A tyrosine on one of the target's helices sits in the midst of this binding site, offering a ring to pack against and a hydroxyl for hydrogen bonding. The target is a bacterial phage gp6-like head-tail connector protein, and the binder is a 113-residue nanobody. All the structures and binding outcomes here were computed, and none was measured.

Target sequence: MAITLDEMKKYLRVDFTDDDALIEKLMSEAKNRCLDILRIEADKKATLDTSSISNFDMALMYCVAYTYEHREDCDYKSLNLTLRALLYADREARF

Starting nanobody: QVQLQESGGGLVQAGGSLRLSCAASGNTSSIDLMGWYRQAPGKEREFVAAISRRGLILYADSVKGRFTISRDNAKNTVYLQMNSLKPEDTAVYYCASLNNGYWGQGTQVTVSS

Numbering runs sequentially along each chain, without an antibody scheme. In the starting model, that tyrosine, Tyr62, met the binder's Asp32 and Leu33 from CDR1, the first binding loop, and Leu56 from CDR2. CDR3 lay along the target helix running through Ser78 to Leu86, and the binder's framework joined in through Tyr37, Glu44 and Phe47.

Trial 1 changed the binder's Leu56 to Val, and the nanobody was predicted to bind more strongly. Valine kept leucine's packing against the target's Tyr11, Tyr62 and Ala65, while the binder's Leu58 gained contact with Tyr62. The shorter side chain may have let its neighbor settle closer. Val56 was carried forward in the running best.

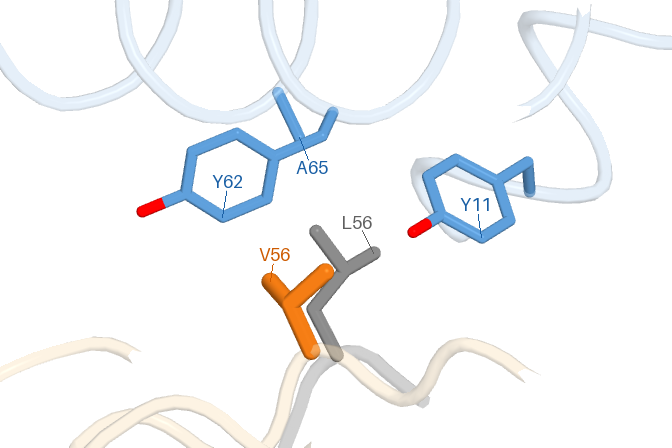
Leu56 to Val, with the old side chain in gray, the new one in orange, and the target's Tyr11, Tyr62 and Ala65 in blue. Dashes in these pictures mark polar contacts in a single prediction; a bond that most other predictions lack is treated as absent in the text.

Following Asn99 to Ser in CDR3, the modeled complex of trial 2 was less stable. Asparagine had hydrogen-bonded to the target's Ser78, whereas serine only grazed Ser78, Leu81 and Thr82. Serine is polar too, but it probably lacked the reach to make the same bond.

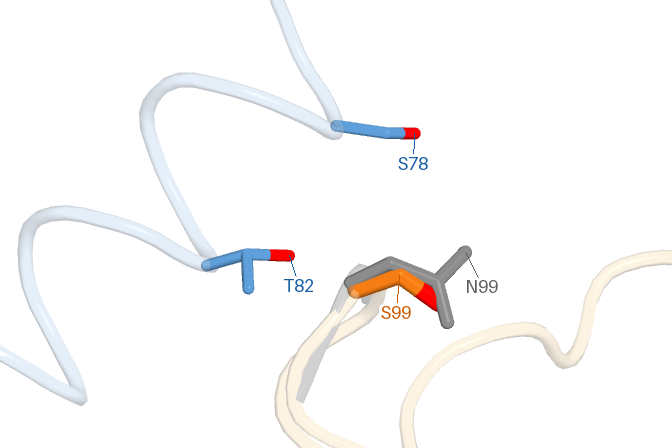
Asn99 to Ser beside the target's Ser78 and Thr82.

In trial 3, predicted affinity after Leu98 to Val fell sharply. This CDR3 leucine had rested on the target's Thr82, Ala85 and Leu86, and with valine the nanobody could not be placed reliably. A shorter side chain may fail to span that helical patch, though there were no trustworthy new contacts to confirm it.

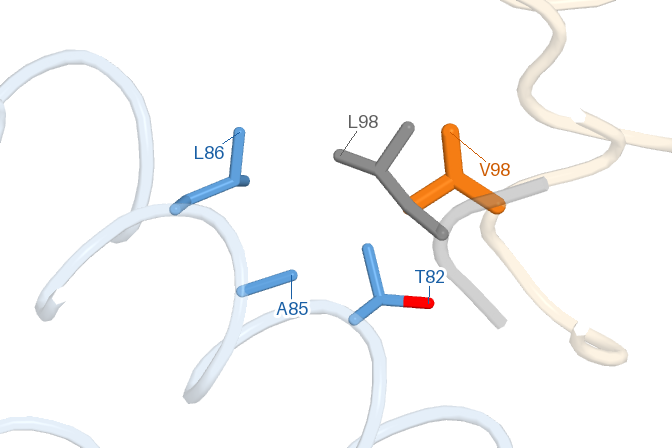
Leu98 to Val with the target's Thr82, Ala85 and Leu86.

The outcome of trial 4, Asn99 to Arg, was a large loss in predicted engagement. A compact amide bonded to the target's Ser78 gave way to a long, charged side chain, and no dependable binding arrangement emerged. Arginine may simply have been too big for the spot.

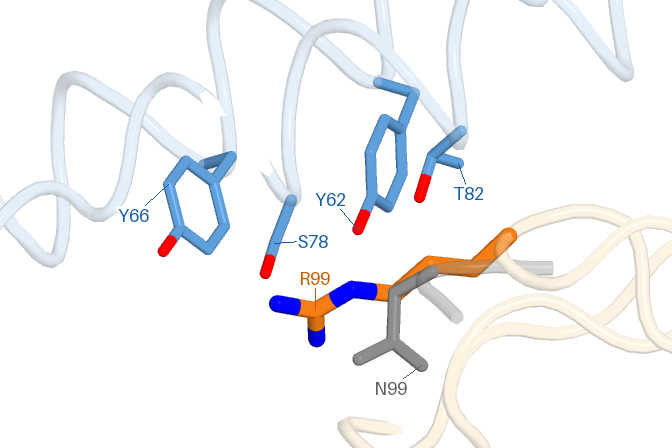
Asn99 to Arg with the target's Tyr62, Tyr66, Ser78 and Thr82.

With Leu33 to Tyr and Leu98 to Trp applied together in trial 5, binding was expected to be much reduced. The binder's Leu33 had touched the target's Tyr62 and Thr82, next to the patch under Leu98. The variant's placement was uncertain. Large aromatic rings might have crowded this region, but the loss could not be assigned to either change.

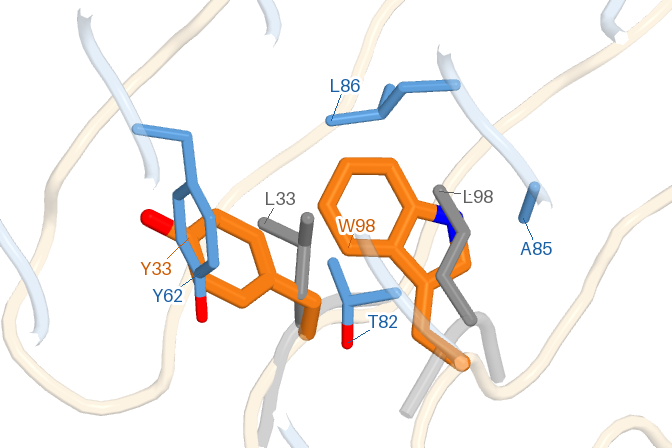
Leu33 to Tyr and Leu98 to Trp, laid onto the earlier design's pose, with the target's Tyr62, Thr82, Ala85 and Leu86.

Trial 6 took Tyr59 to Arg in CDR2, and computed binding improved over the running best. Both side chains only brushed the target's Met58. Elsewhere, the binder's Leu33 lost its packing on the target's Thr82, as did Val56 on the target's Ala65. These contacts did not explain the gain. Arg59 was kept alongside Val56.

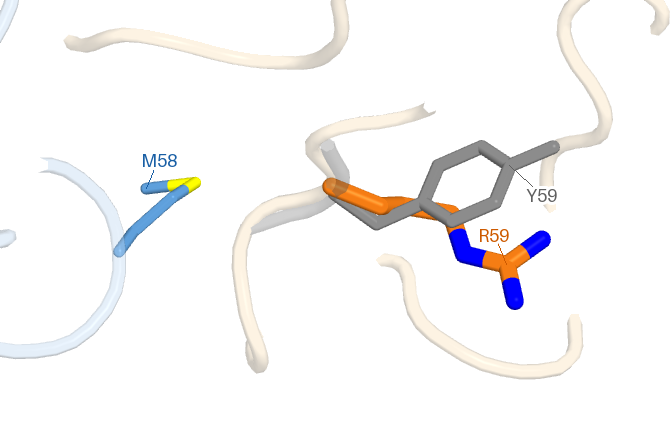
Tyr59 to Arg near the target's Met58.

Following Leu98 to Arg in trial 7, the nanobody was predicted to bind far more weakly. Leucine's fit against the target's Thr82, Ala85 and Leu86 gave way to a complex too uncertain to interpret. Burying a charge on a mostly nonpolar surface is costly, which is a plausible reason.

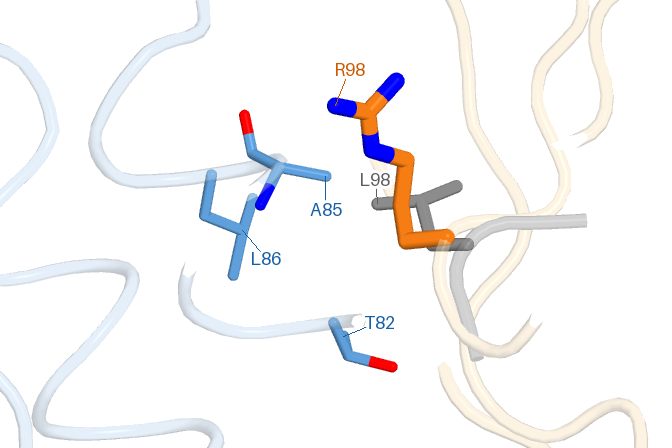
Leu98 to Arg with the target's Thr82, Ala85 and Leu86.

Trial 8 paired Ile57 to Pro in CDR2 with Asn99 to Ser, and the modeled complex was much less stable. Position 57 lost its backbone hydrogen bond to the target's Tyr11. Ser99 kept a backbone bond to the target's Thr82 but let go of Ser78. The binder's Val56 and Leu58 also came off the target's Tyr62, and new packing by CDR1 evidently did not compensate. This trial alone could not separate the two changes.

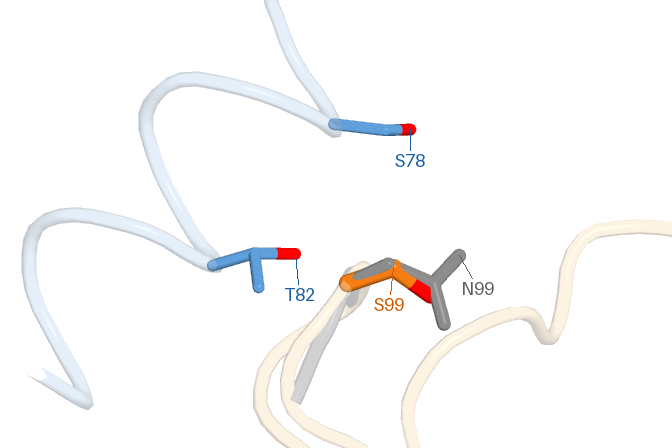
Asn99 to Ser with the target's Ser78 and Thr82.

In trial 9, predicted affinity after Ile57 to Pro alone was greatly reduced. The backbone bond to the target's Tyr11 disappeared, and proline made no lasting contact. The binder's Val56 and Leu58 again left the target's Tyr62, although Leu33 regained the target's Thr82. Proline was thus enough to cause a large loss in this setting, perhaps because its rigid ring bent the loop unfavorably beside Val56.

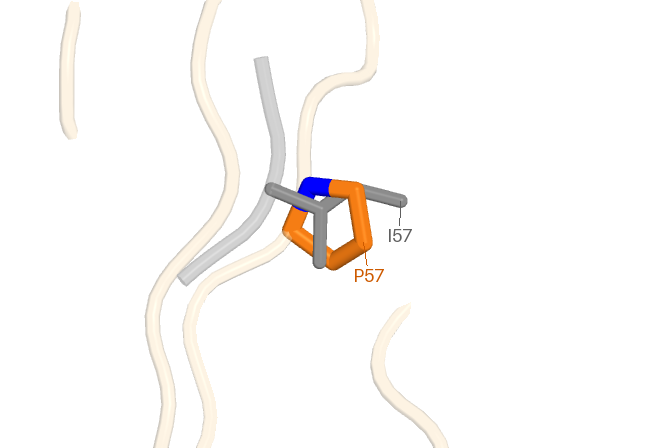
Ile57 to Pro, with no target residue close enough to be drawn.

The result of Asn99 to Thr, in trial 10, was a large loss in computed engagement. Asparagine had packed against and hydrogen-bonded to the target's Ser78, with its backbone bonded to Thr82. Threonine merely skimmed that helix, and the binder's Val56 lost the target's Tyr62. A short, branched alcohol seemed a poor geometric substitute for the amide.

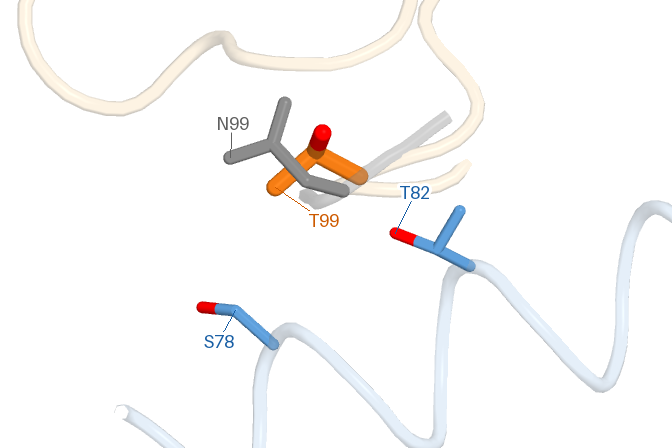
Asn99 to Thr beside the target's Ser78 and Thr82.

With Leu33 to Pro applied in trial 11, predicted binding stayed about the same. Proline retained the packing on the target's Tyr62 and added Thr82, while the binder's Val56 recovered the target's Ala65. The compact nonpolar ring apparently covered this surface about as well as leucine. With no clear gain, Leu33 stayed.

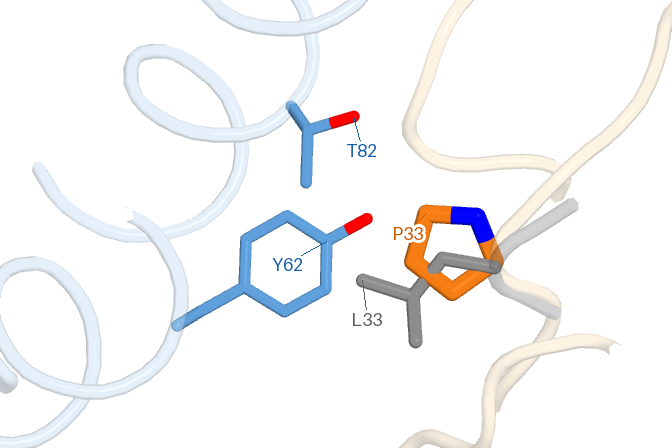
Leu33 to Pro with the target's Tyr62 and Thr82.

Trial 12 changed Leu33 to Ala, and modeled binding deteriorated against the running best. Alanine made only glancing contact with the target's Tyr62 and Thr82. The binder's Val56 regained the target's Ala65 here too, so the contrast with proline suggested that position 33 needs more nonpolar surface than a methyl group provides.

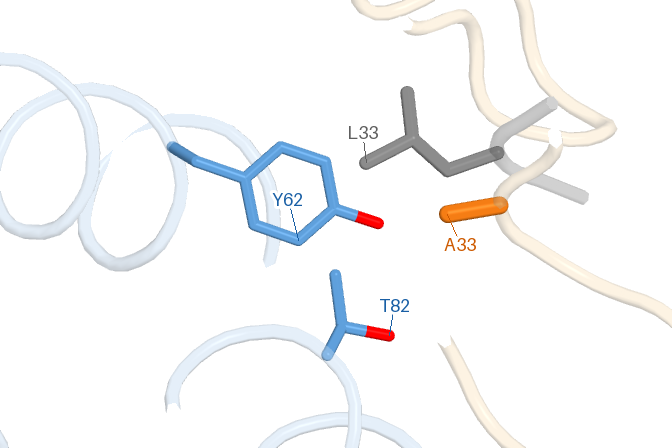
Leu33 to Ala with the target's Tyr62 and Thr82.

After the binder's Leu58 was changed to Met in trial 13, the nanobody was expected to bind much more weakly. This CDR2 leucine had nestled against the target's Met58, Tyr62 and Leu86, and the variant had no convincing placement. Methionine is also hydrophobic, so leucine's branched, less flexible shape may have been what mattered.

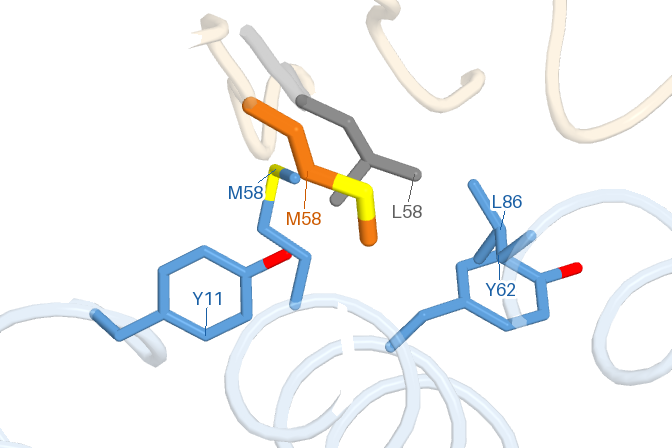
The binder's Leu58 to Met with the target's Tyr11, Met58, Tyr62 and Leu86.

Following Asn99 to Asp in trial 14, the computed complex was far less stable. Aspartate still lay against the target's Ser78 and made backbone hydrogen bonds to Ser78 and Thr82, but the side-chain bond was gone. In CDR2, Val56 lost the target's Tyr62, and Ile57 its bond to the target's Tyr11. Aspartate has nearly the shape of asparagine, which pointed to the added charge or the missing hydrogen bond donor as the problem.

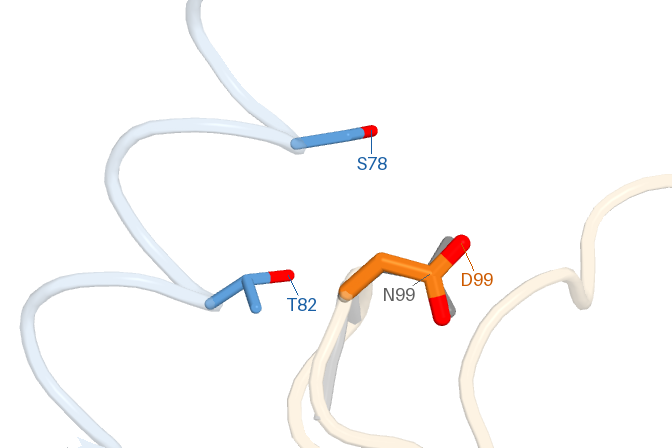
Asn99 to Asp beside the target's Ser78 and Thr82.

In trial 15, predicted affinity after Val56 to Leu and Ile57 to Pro improved. Where valine had packed on the target's Tyr11 and Tyr62, leucine lay against Tyr11 and Arg13, and Pro57 held the backbone bond to Tyr11. The binder's Arg54 gained a hydrogen bond to the backbone of the target's Leu12, and the backbone of Gly55 bonded to the target's Arg13. The binder's Leu58 left the target's Tyr62, while Leu33 regained the target's Thr82.

Proline had fared badly beside valine, and leucine had trailed valine in trial 1, so the benefit appeared to belong to the pair. Together they may have favored a CDR2 shape that reached the target's loop at Arg13. Both entered the running best.

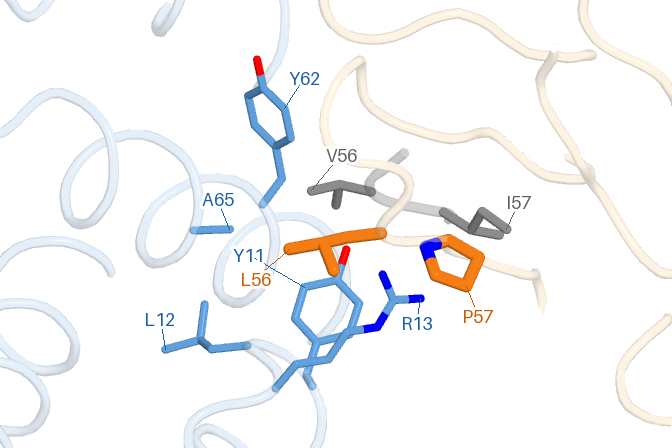
Val56 to Leu and Ile57 to Pro with the target's Tyr11, Leu12, Arg13, Tyr62 and Ala65.

The outcome of Leu33 to His, in trial 16, was a large predicted loss. Histidine kept contact with the target's Tyr62 but not Thr82, and the binder's Asp32 lost its hydrogen bond to Tyr62. The framework's Tyr37 traded its bond to the backbone of the target's Ala85, and its contact with Ala89, for packing on Ala85. The binder's Arg54 gained contacts, including a salt bridge to the target's Glu69, but the polar ring seemed to disturb more than these could repay.

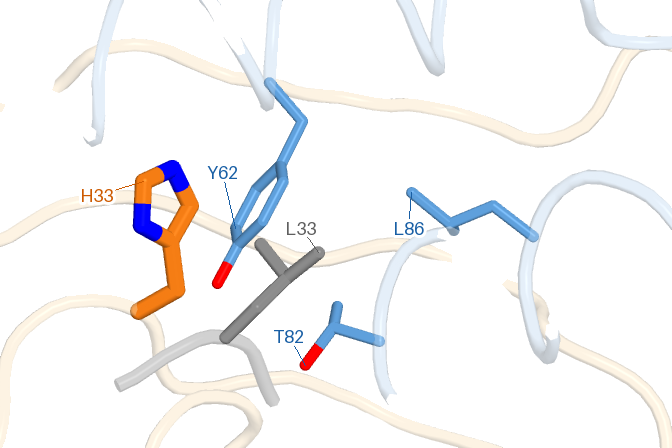
Leu33 to His with the target's Tyr62, Thr82 and Leu86.

With Arg54 to Trp applied in CDR2 in trial 17, expected binding dropped steeply. The bond to the backbone of the target's Leu12 was replaced by packing on Tyr66, Glu69 and His70. The binder's Gly55 and Leu56 both released the target's Arg13, and Asp32 lost its bond to the target's Tyr62, though Leu58 returned to that ring. Tryptophan may have drawn CDR2 away from its more useful partners.

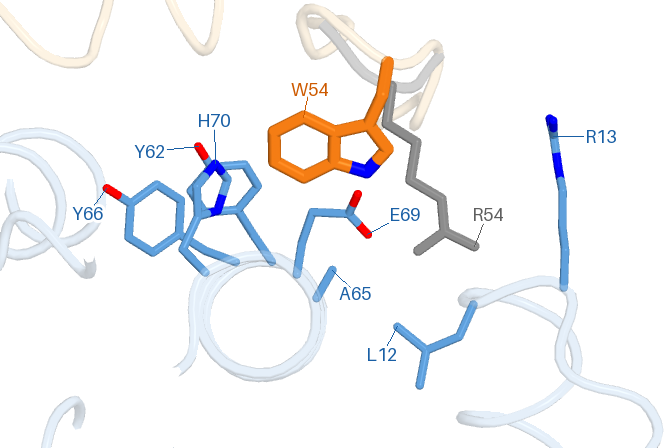
Arg54 to Trp with the target's Leu12, Arg13, Tyr62, Tyr66, Glu69 and His70.

Trial 18 took Arg54 to Tyr, and computed binding fell far below the running best. Tyrosine leaned on the target's Glu69 and His70 and hydrogen-bonded to His70, with no contacts changing elsewhere. These new interactions apparently could not replace arginine's bond to the target's Leu12, or perhaps its positive charge near Glu69.

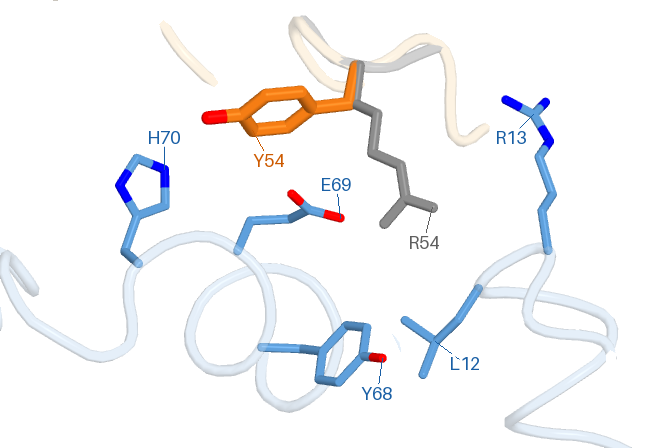
Arg54 to Tyr with the target's Leu12, Arg13, Tyr68, Glu69 and His70.

Following Arg54 to Gly in trial 19, the nanobody was predicted to bind more weakly. Glycine lost the bond to the target's Leu12 and scarcely reached Arg13. Removing the side chain cost less than either aromatic replacement, suggesting that the rings carried a penalty beyond the missing bond.

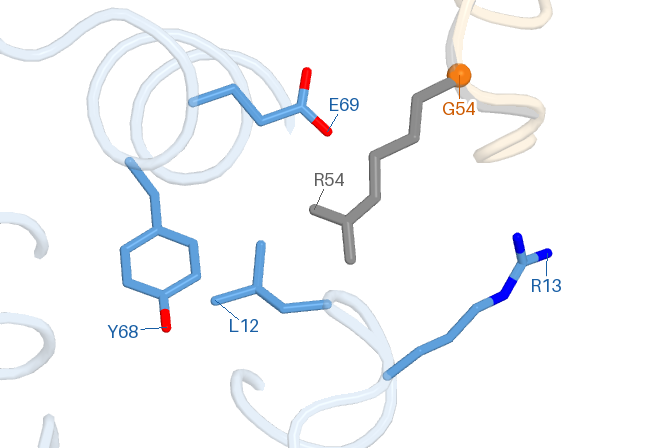
Arg54 to Gly with the target's Leu12, Arg13, Tyr68 and Glu69.

The best design overall came from trial 15, with a confidently modeled interface and far better predicted binding than the start. Because position 56 had returned to leucine, it differed from the starting nanobody only by Ile57 to Pro and Tyr59 to Arg.

Final nanobody: QVQLQESGGGLVQAGGSLRLSCAASGNTSSIDLMGWYRQAPGKEREFVAAISRRGLPLRADSVKGRFTISRDNAKNTVYLQMNSLKPEDTAVYYCASLNNGYWGQGTQVTVSS

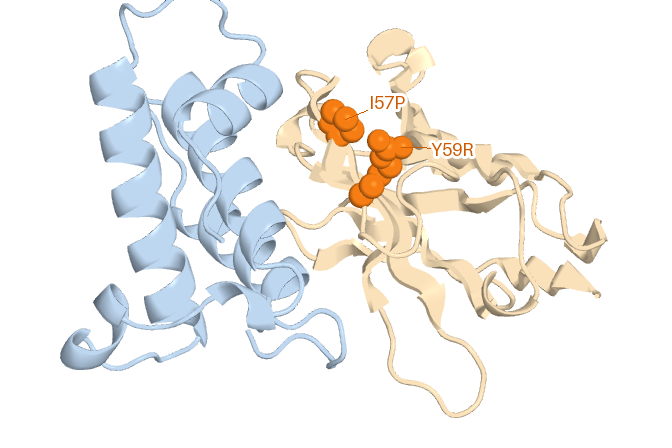
The whole final complex, with the target in pale blue, the binder in pale orange, and the binder's changed side chains, Pro57 and Arg59, as orange spheres.

Against this target's helices, the predictions favored medium-sized nonpolar side chains with precisely placed polar neighbors. The binder's Leu98 covered the target's Thr82, Ala85 and Leu86, and beside it the neutral amide of Asn99 bonded to the target's Ser78. Leucine at binder position 33, or proline in the one setting tried, covered the target's Tyr62 and Thr82, while Asp32 bonded to that tyrosine. The binder's Leu58 ended up against the target's Tyr11, Met58 and Met61. Framework residues Tyr37, Arg45 and Phe47 extended the interface but were never varied.

At the target's Tyr11, Leu12 and Arg13, the predictions favored a CDR2 shaped for hydrogen bonds involving the backbone: Arg54, Gly55, and Leu56 paired with Pro57. Arg59 helped for reasons the contacts did not reveal. In the binder, the models disfavored aromatic rings or glycine at 54, Pro57 next to Val56, methionine at 58, alanine or histidine at 33, valine or arginine at 98, the Tyr33 and Trp98 pair, and every replacement tried for Asn99.